Engineer: The target is Putative small protein, possibly just one domain of it: MDINRNLSKEPESLFYYQPGDLVILKHAELNSPIMLVQEKVTRQFKQGGKICDMFKGMKCIWFDKNNVLQEAIFSTKDLQLYK

The starting nanobody, numbered sequentially along its chain, is: DVQLVESGGGLVQAGGSLRVSCAASGRTSSLDIMGWFRQAPGKEREFVAAIFLRGGLAYYADSVKGRFTISRDSAKNTVYLQMNSLKPEDTAVYYCAAVTINGAGSLSPTGFWSYWGQGTQVTVSS

Predicted complex (target, then binder):
Amino acid sequence: MDINRNLSKEPESLFYYQPGDLVILKHAELNSPIMLVQEKVTRQFKQGGKICDMFKGMKCIWFDKNNVLQEAIFSTKDLQLYK
Amino acid sequence: DVQLVESGGGLVQAGGSLRVSCAASGRTSSLDIMGWFRQAPGKEREFVAAIFLRGGLAYYADSVKGRFTISRDSAKNTVYLQMNSLKPEDTAVYYCAAVTINGAGSLSPTGFWSYWGQGTQVTVSS
């Protein structure tokens, strides 16, 4: 990925994932479920009289091994695209 | 809002095939997943199959793998369940259900499935 995306600010490689993307966990476990990115999660806070958003993670949904739908919020650094 | 309408149920002999359909209307661009559940008399509603509307990845309950195929027609907002090699234990009301992009999160036991159809009866005679 392009390293100059970090010229002034950090981040999280934040916005690689869009609603509808399929992703898996980067962790070493071989059995990551294939998950659907559902939305970006932000928390609102007030600063200087303005409402601002802080990025919290990507909400993903997936089917577990018992075919039950699950949801969780993951940091983008823990995810990678599934094809 | 989204409305889901199933069709195609009926009576079929064991070993036969049937295709049920679920047409979605309304604000369908927000849907992430569509799927099928079934409920036999006296039993809990159980998962049958689901498909991610983006990418087309499908999931099946173990009891139907190899016999049932879920598919979609994106141009028509319609999902199909092709049921082959039907057995009497497949007899149930089949419900279409859907999950939305921004509507997940649930106060009900079925979790994240936000929209449900009225169901279509499938009866498999021996």
């Amino acid at each position: 990925m392009d390293i100059n995306r970090n010229l002034s600010k950090e981040p999280e490689s934040l916005f690689y994932y869009q609603p509808g993307d399929l992703v898996i966990l980067k962790h070493a476990e071989l059995n990551s479920p294939i998950m659907l990115v559902q939305e970006k999660v932000t928390r609102q806070f007030k600063q200087g009289g303005k409402i601002c958003d802080m990025f919290k993670g990507m909400k993903c949904i997936w089917f577990d091994k018992n075919n039950v739908l699950q949801e969780a919020i993951f940091s983008t650094k823990d995810l990678q695209l599934y094809k | 809002d989204v409305q889901l309408v199933e069709s195609g149920g009926g009576l079929v002999q064991a070993g036969g095939s049937l295709r049920v359909s679920c047409a979605a209307s309304g604000r369908t661009s927000s849907l992430d997943i569509m799927g099928w559940f079934r409920q036999a008399p006296g039993k809990e509603r159980e998962f049958v199959a689901a498909i991610f509307l983006r990418g087309g990845l499908a999931y099946y309950a173990d009891s139907v793998k190899g016999r049932f195929t879920i598919s979609r027609d994106s141009a028509k907002n319609t999902v199909y369940l092709q049921m082959n090699s039907l057995k009497p234990e497949d007899t149930a009301v089949y419900y279409c259900a859907a999950v939305t992009i921004n509507g997940a999160g649930s106060l009900s036991p079925t979790g994240f499935w936000s929209y449900w159809g009225q169901g279509t009866q499938v009866t498999v005679s021996s």

Analyst: All structures and outcomes here are computed predictions, with no experimental support.

Engineer: Take D32→L with A50→W. In CDR1, D32 touches target L36 and hydrogen-bonds to target Q38, while A50 in CDR2 rests against target F63.

Analyst: That is a predicted loss, with no reliable placement of the binder. Leucine cannot make the side-chain hydrogen bond and tryptophan may crowd F63, so either could be responsible.

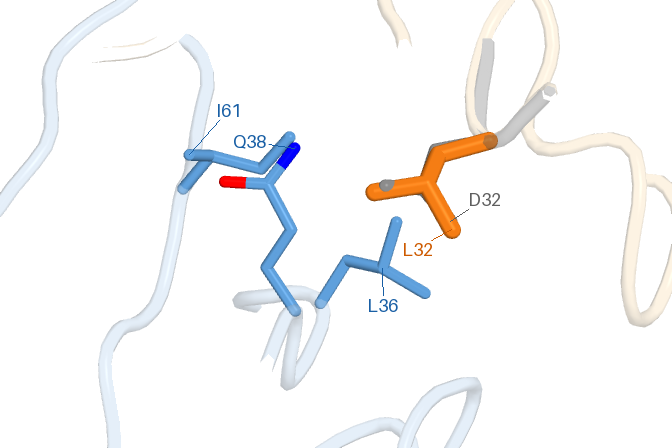
D32→L near target L36, Q38 and I61, overlaid on the earlier pose, with the old side chain gray, the new one orange and target residues blue. Here and below, any dashes link polar atoms that lie close in one sampled model; the description keeps to bonds found in a majority of the models.

Engineer: What about G105→D? This CDR3 glycine has no consistent contact with the target.

Analyst: Another predicted loss, and the binding arrangement becomes uncertain. The contacts don't explain it, though the loop may need glycine's flexibility, or the new charge may repel target E71.

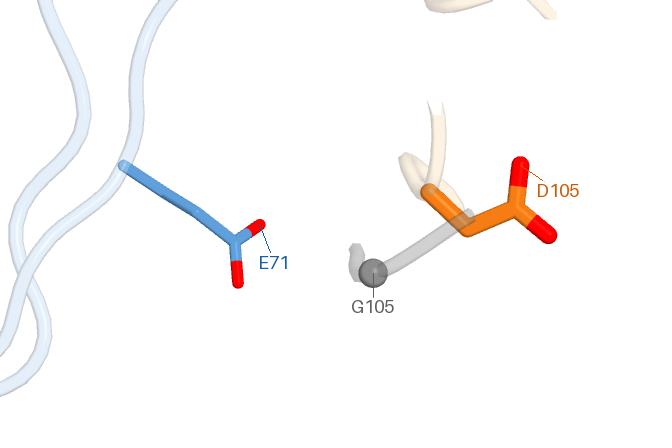
G105→D shown with target E71.

Engineer: Suppose we pair L57→M with Y59→F in CDR2, where L57 meets target I34 and Y59 meets target F63?

Analyst: The pair brings a predicted loss, and no dependable pose emerges. Although both substitutions are conservative, leucine's branched shape or tyrosine's hydroxyl may matter.

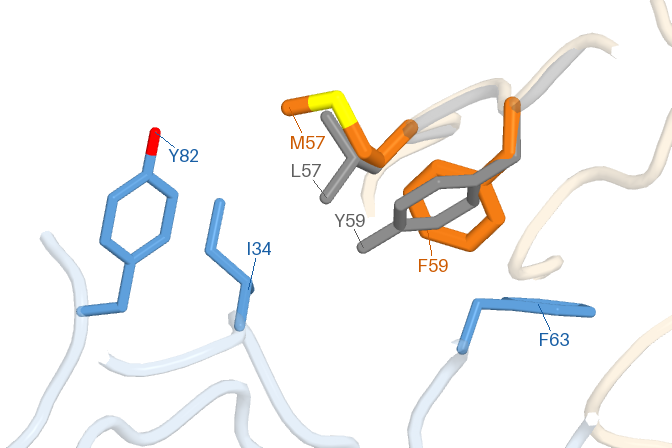
L57→M and Y59→F on the earlier pose, with target I34, F63 and Y82.

Engineer: And L57→I with Y59→L, at those same contacts with target I34 and F63?

Analyst: Again a predicted loss, with the docking unresolved. Position 57 branches differently and position 59 loses its ring, which suggests that hydrophobicity alone is not enough for at least one of them.

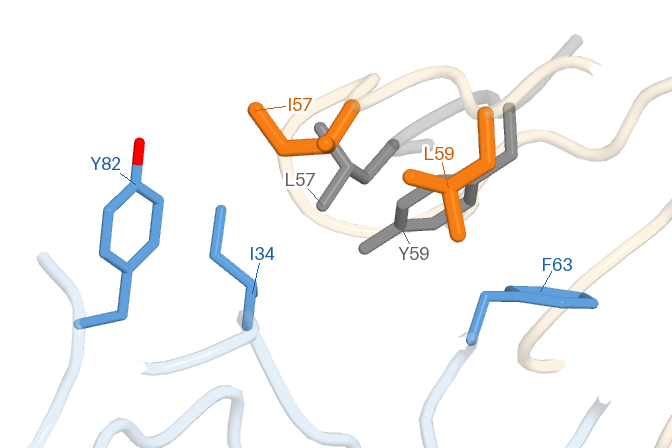
L57→I and Y59→L beside target I34, F63 and Y82.

Engineer: Consider F52→R, N102→Y and F112→N. F52 in CDR2 lies against target L36 and F63. In CDR3, N102 grazes target E39, and F112 covers target L69 and E71.

Analyst: Together they give a predicted loss and no trustworthy complex. Replacing both aromatic rings with polar groups plausibly weakens hydrophobic packing, but no single substitution can be blamed.

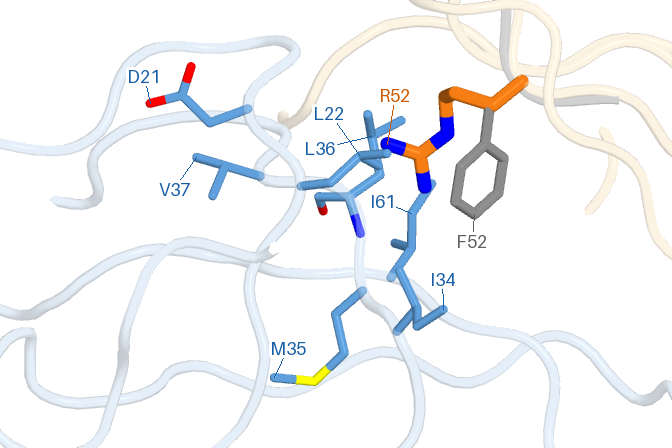
F52→R on the earlier pose, among target residues including L22, I34, L36 and I61.

Engineer: How about I101→L, A104→G and G105→P in CDR3? I101 brushes target Q38 and E39, A104 brushes target K59 and E71, and G105 has no lasting contact.

Analyst: The result is a predicted loss, with the binder's position unclear. Such light contacts explain little. Moving a glycine and adding a proline could reshape the loop.

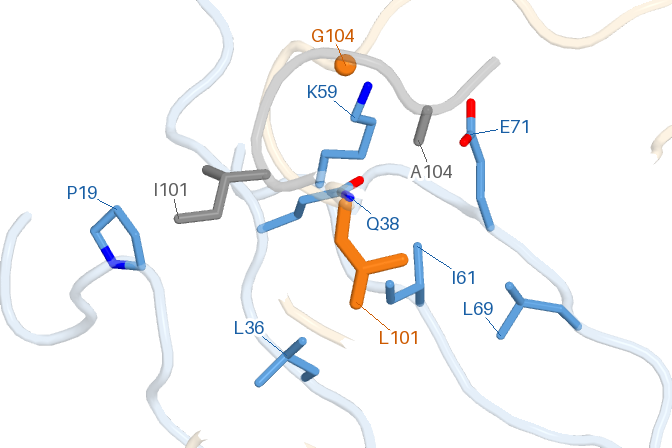
I101→L and A104→G on the earlier pose, with target residues including Q38, K59 and E71.

Engineer: What does A50→L do alone, where the alanine touches target F63?

Analyst: It produces a predicted loss and leaves no convincing pose. There is probably too little room beside F63 for a larger side chain, which would also fit the tryptophan variant.

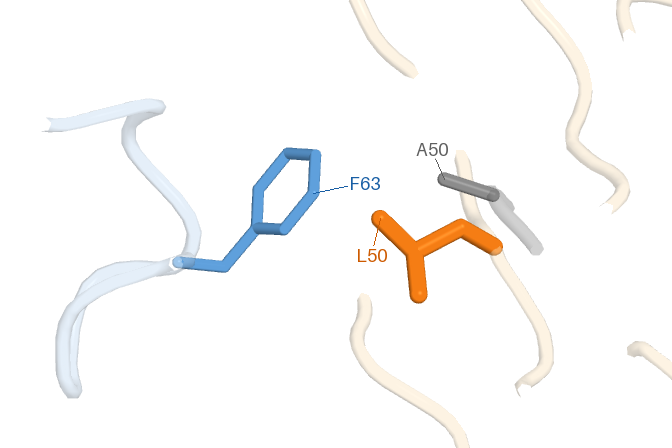
A50→L next to target F63.

Engineer: Then F112→M, replacing the ring that sits against target L69 and E71?

Analyst: The prediction is essentially unchanged, so the starting design remains the current lead. Methionine keeps the contact with L69 and reaches target I61 in place of E71. A flexible hydrophobic chain can apparently stand in for this ring.

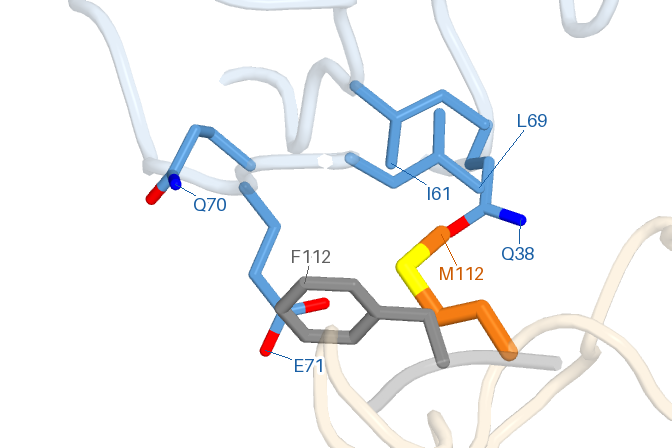
F112→M with target Q38, I61, L69, Q70 and E71.

Engineer: Take I33→W with W113→I. I33 in CDR1 nestles against target I61, F63 and L69, and W113 in CDR3 also meets F63.

Analyst: This exchange is a predicted loss, without a well-defined complex. Tryptophan may overfill the space at 33, while isoleucine may leave a gap at 113.

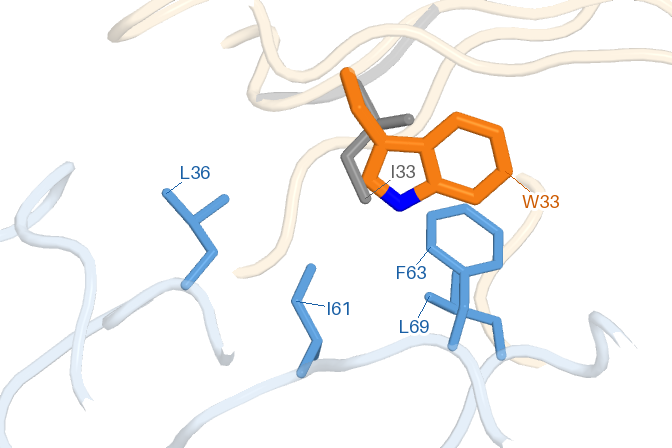
I33→W on the earlier pose, facing target L36, I61, F63 and L69.

Engineer: What about F52→M alone, at the contact with target L36 and F63?

Analyst: A predicted loss follows, and the pose is no longer credible. Methionine is hydrophobic too, so its shape or flexibility may be the difficulty here.

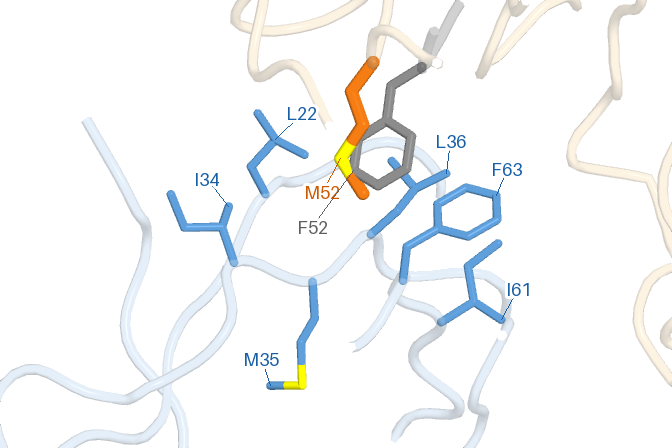
F52→M amid target residues including L22, L36 and F63.

Engineer: And A50→V with I101→N? A50 adjoins target F63, and I101 only skims target Q38 and E39.

Analyst: They amount to a predicted loss, with no settled docking. Valine fits the idea that position 50 has little room, although the asparagine could contribute.

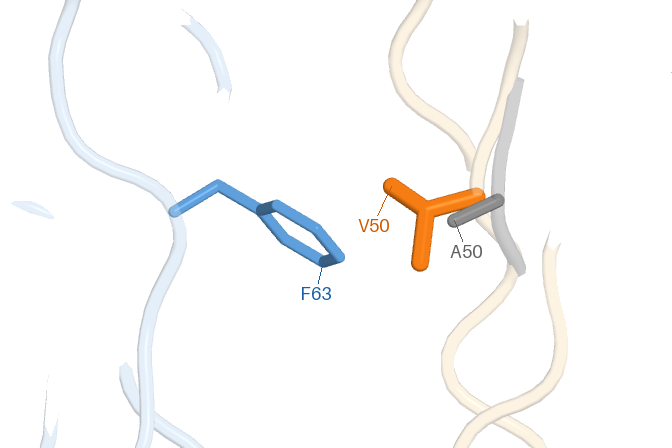
A50→V on the earlier pose, beside target F63.

Engineer: Suppose we combine F52→Q and R54→V? F52 contacts target L36 and F63, and R54, also in CDR2, lies along target P19 and G20.

Analyst: That comes out as a predicted loss, and the binder cannot be placed reliably. Glutamine brings a polar group to a hydrophobic surface, while valine lacks arginine's reach and charge. Either might hurt.

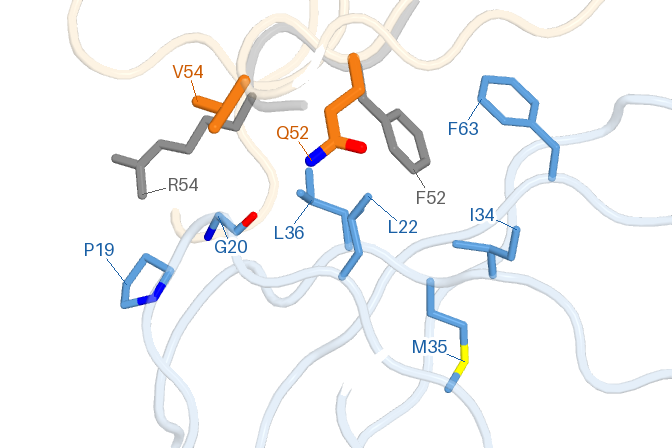
F52→Q and R54→V on the earlier pose, with target residues including P19, G20, L36 and F63.

Engineer: How do F52→N and Y59→W fare? Both original rings touch target F63, and F52 also touches target L36.

Analyst: They show a predicted loss, leaving the arrangement in doubt. Shrinking one side chain to a polar amide while enlarging the other probably disturbs the fit around F63.

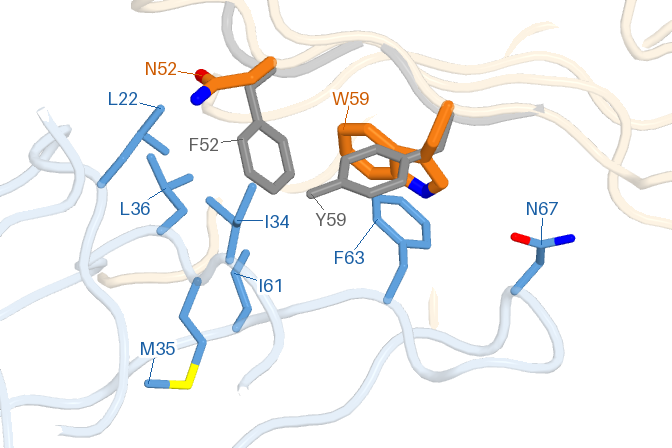
F52→N and Y59→W on the earlier pose, with target residues including L36, F63 and N67.

Engineer: What about I101→P with A104→R? I101 has glancing contact with target Q38 and E39, as A104 does with target K59 and E71.

Analyst: This is a large predicted gain, and the variant becomes the current lead. P101 just reaches Q38, and R104 sits near the likewise positive K59, so the contacts don't account for it. Proline might stiffen CDR3, or arginine might suit the nearby glutamates, but their effects aren't separated.

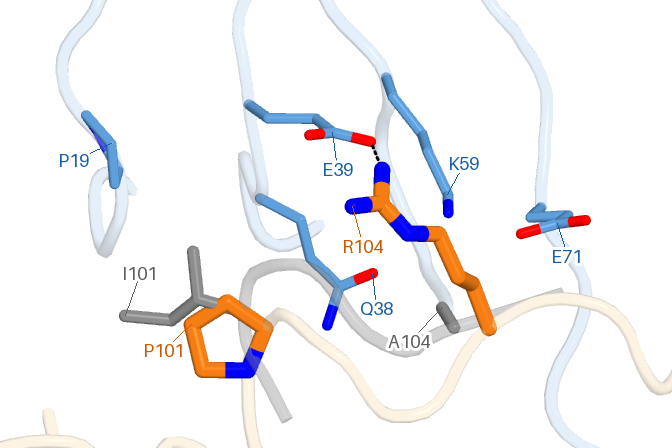
I101→P and A104→R with target P19, Q38, E39, K59 and E71.

Engineer: On that background, what does F52→I do? The phenylalanine now touches target L22 and F63.

Analyst: It adds a predicted gain and is carried forward. Isoleucine keeps the L22 contact and gives up F63. A compact, branched hydrophobe may fit better than a ring or a flexible methionine, though methionine was tried with the original CDR3.

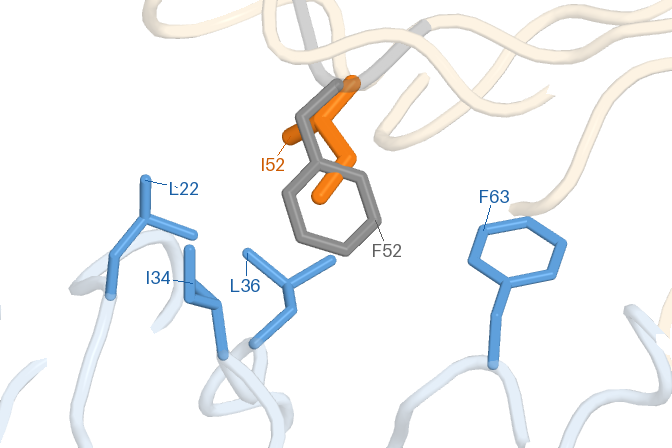
F52→I with target L22, I34, L36 and F63.

Engineer: Consider P101→I with P109→R, both in CDR3. The backbone of P101 hydrogen-bonds to target Q38 in the current lead, and P109 has no regular contact.

Analyst: That is a large predicted loss, so the current lead stands. The binder shifts, bringing I101 against target I61 while R109 finds no steady partner. Binder G105 and S106 form hydrogen bonds to the backbone of target L69 and N67, respectively.

Meanwhile, D32 leaves target L36, I33 leaves target L69, and framework F47 leaves target F63. The new bonds apparently don't compensate for that lost packing.

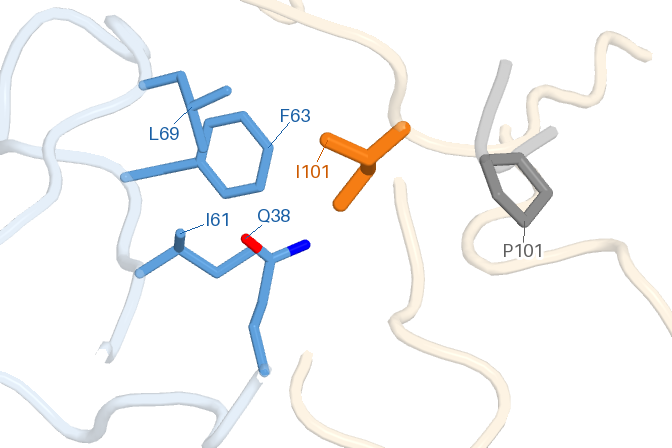
P101→I with target Q38, I61, F63 and L69, the old binder overlaid on the new pose.

Engineer: What if D32→A accompanies P101→I and P109→R? In the current lead, D32 touches target L36 and hydrogen-bonds to target Q38, P101 bonds to Q38 through its backbone, and P109 has no steady partner.

Analyst: The three give a predicted gain and make the new current lead. A32 still touches L36. I101 keeps the backbone bond to Q38 and rests on target P19, while R109 remains without a regular contact.

Elsewhere, binder R54 gains a salt bridge to target D21 and a hydrogen bond to the backbone of target G20. R104 pairs with target E39, although I33 loses target L69.

Only D32→A distinguishes this from the previous variant, so it makes the difference in this setting. Removing the aspartate may let CDR3 settle against Q38.

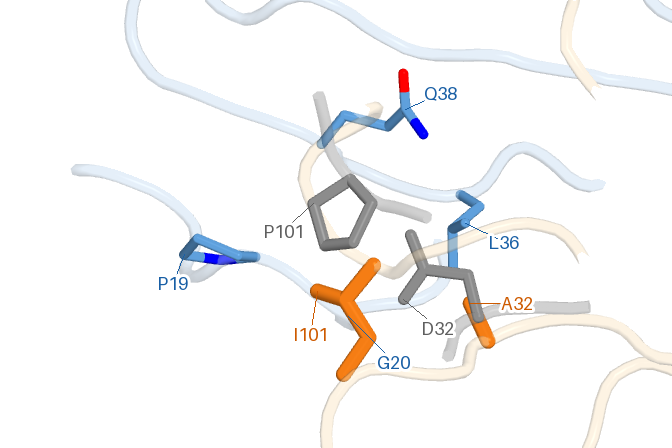
D32→A and P101→I with target P19, G20, L36 and Q38.

Engineer: And R54→Y, where the arginine now bonds to the backbone of target G20 and pairs with target D21?

Analyst: The predicted loss is large, no reliable pose remains, and the substitution is dropped. Tyrosine cannot form the salt bridge, which suggests that this positive charge is an important anchor. The earlier loss with valine is consistent with that.

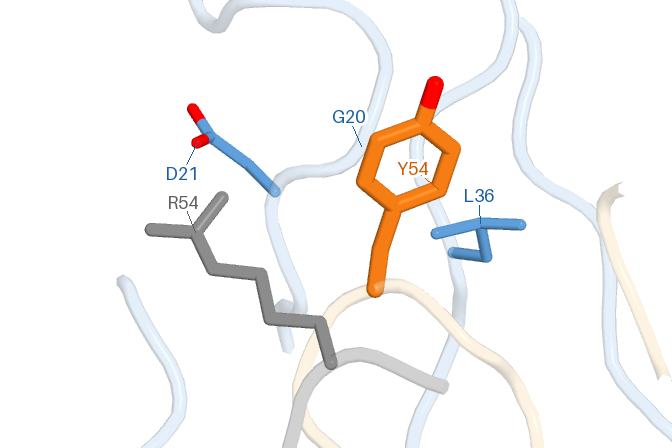
R54→Y beside target G20, D21 and L36.

Engineer: What about A50→G with G103→P? A50 contacts target F63, and G103 in CDR3 lightly touches target Q38.

Analyst: The pair yields a predicted gain and is kept. G50 has no steady target contact, while P103 lies against target Q38 and E39. Binder I33 now meets target L36 and L69, and N102 meets target P19. However, I52 loses target L22, and the R104 salt bridge to E39 disappears.

Proline may brace the loop while glycine makes room near F63, but neither was tested alone.

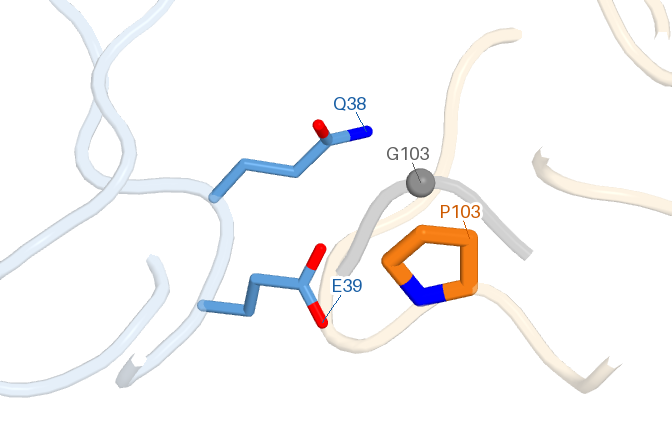
G103→P with target Q38 and E39.

Engineer: Which design comes out best overall?

Analyst: This last one, with a large predicted gain over the start and a confidently modelled interface. It carries D32→A, A50→G, F52→I, G103→P, A104→R and P109→R, with position 101 back to isoleucine.

Its sequence is: DVQLVESGGGLVQAGGSLRVSCAASGRTSSLAIMGWFRQAPGKEREFVAGIILRGGLAYYADSVKGRFTISRDSAKNTVYLQMNSLKPEDTAVYYCAAVTINPRGSLSRTGFWSYWGQGTQVTVSS

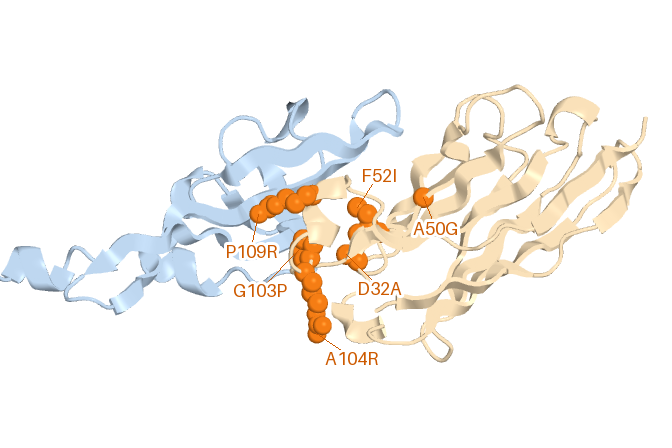
The final complex, with the target pale blue, the binder pale orange and side chains that differ from the start as orange spheres.

Engineer: So what does this target want from a binder?

Analyst: The predictions favor close hydrophobic cover of target L36, I61, F63 and L69. Binder I33, F47, Y59 and W113 surround F63, and L57 meets target I34 nearby. F112 covers I61 and L69, with methionine tolerated there on the starting design. Small residues are favored at 32 and 50, and isoleucine at 52, although it loses its target contact in the final design.

Around that patch, they favor arginine at 54 to engage target G20 and D21, plus backbone hydrogen bonds from binder Y60 to target N67 and from T100 and N102 to target Q38. I101 and N102 rest on target P19, and P103 fits against Q38 and E39. The arginines at 104 and 109 have no clear role in the final contacts.

The predictions argue against bulk at 50, losing the charge at 54, and replacing G105. More tentatively, because these came in combinations, they disfavor polar residues at 52 and reshaping the side chains at 33, 57, 59 and 113.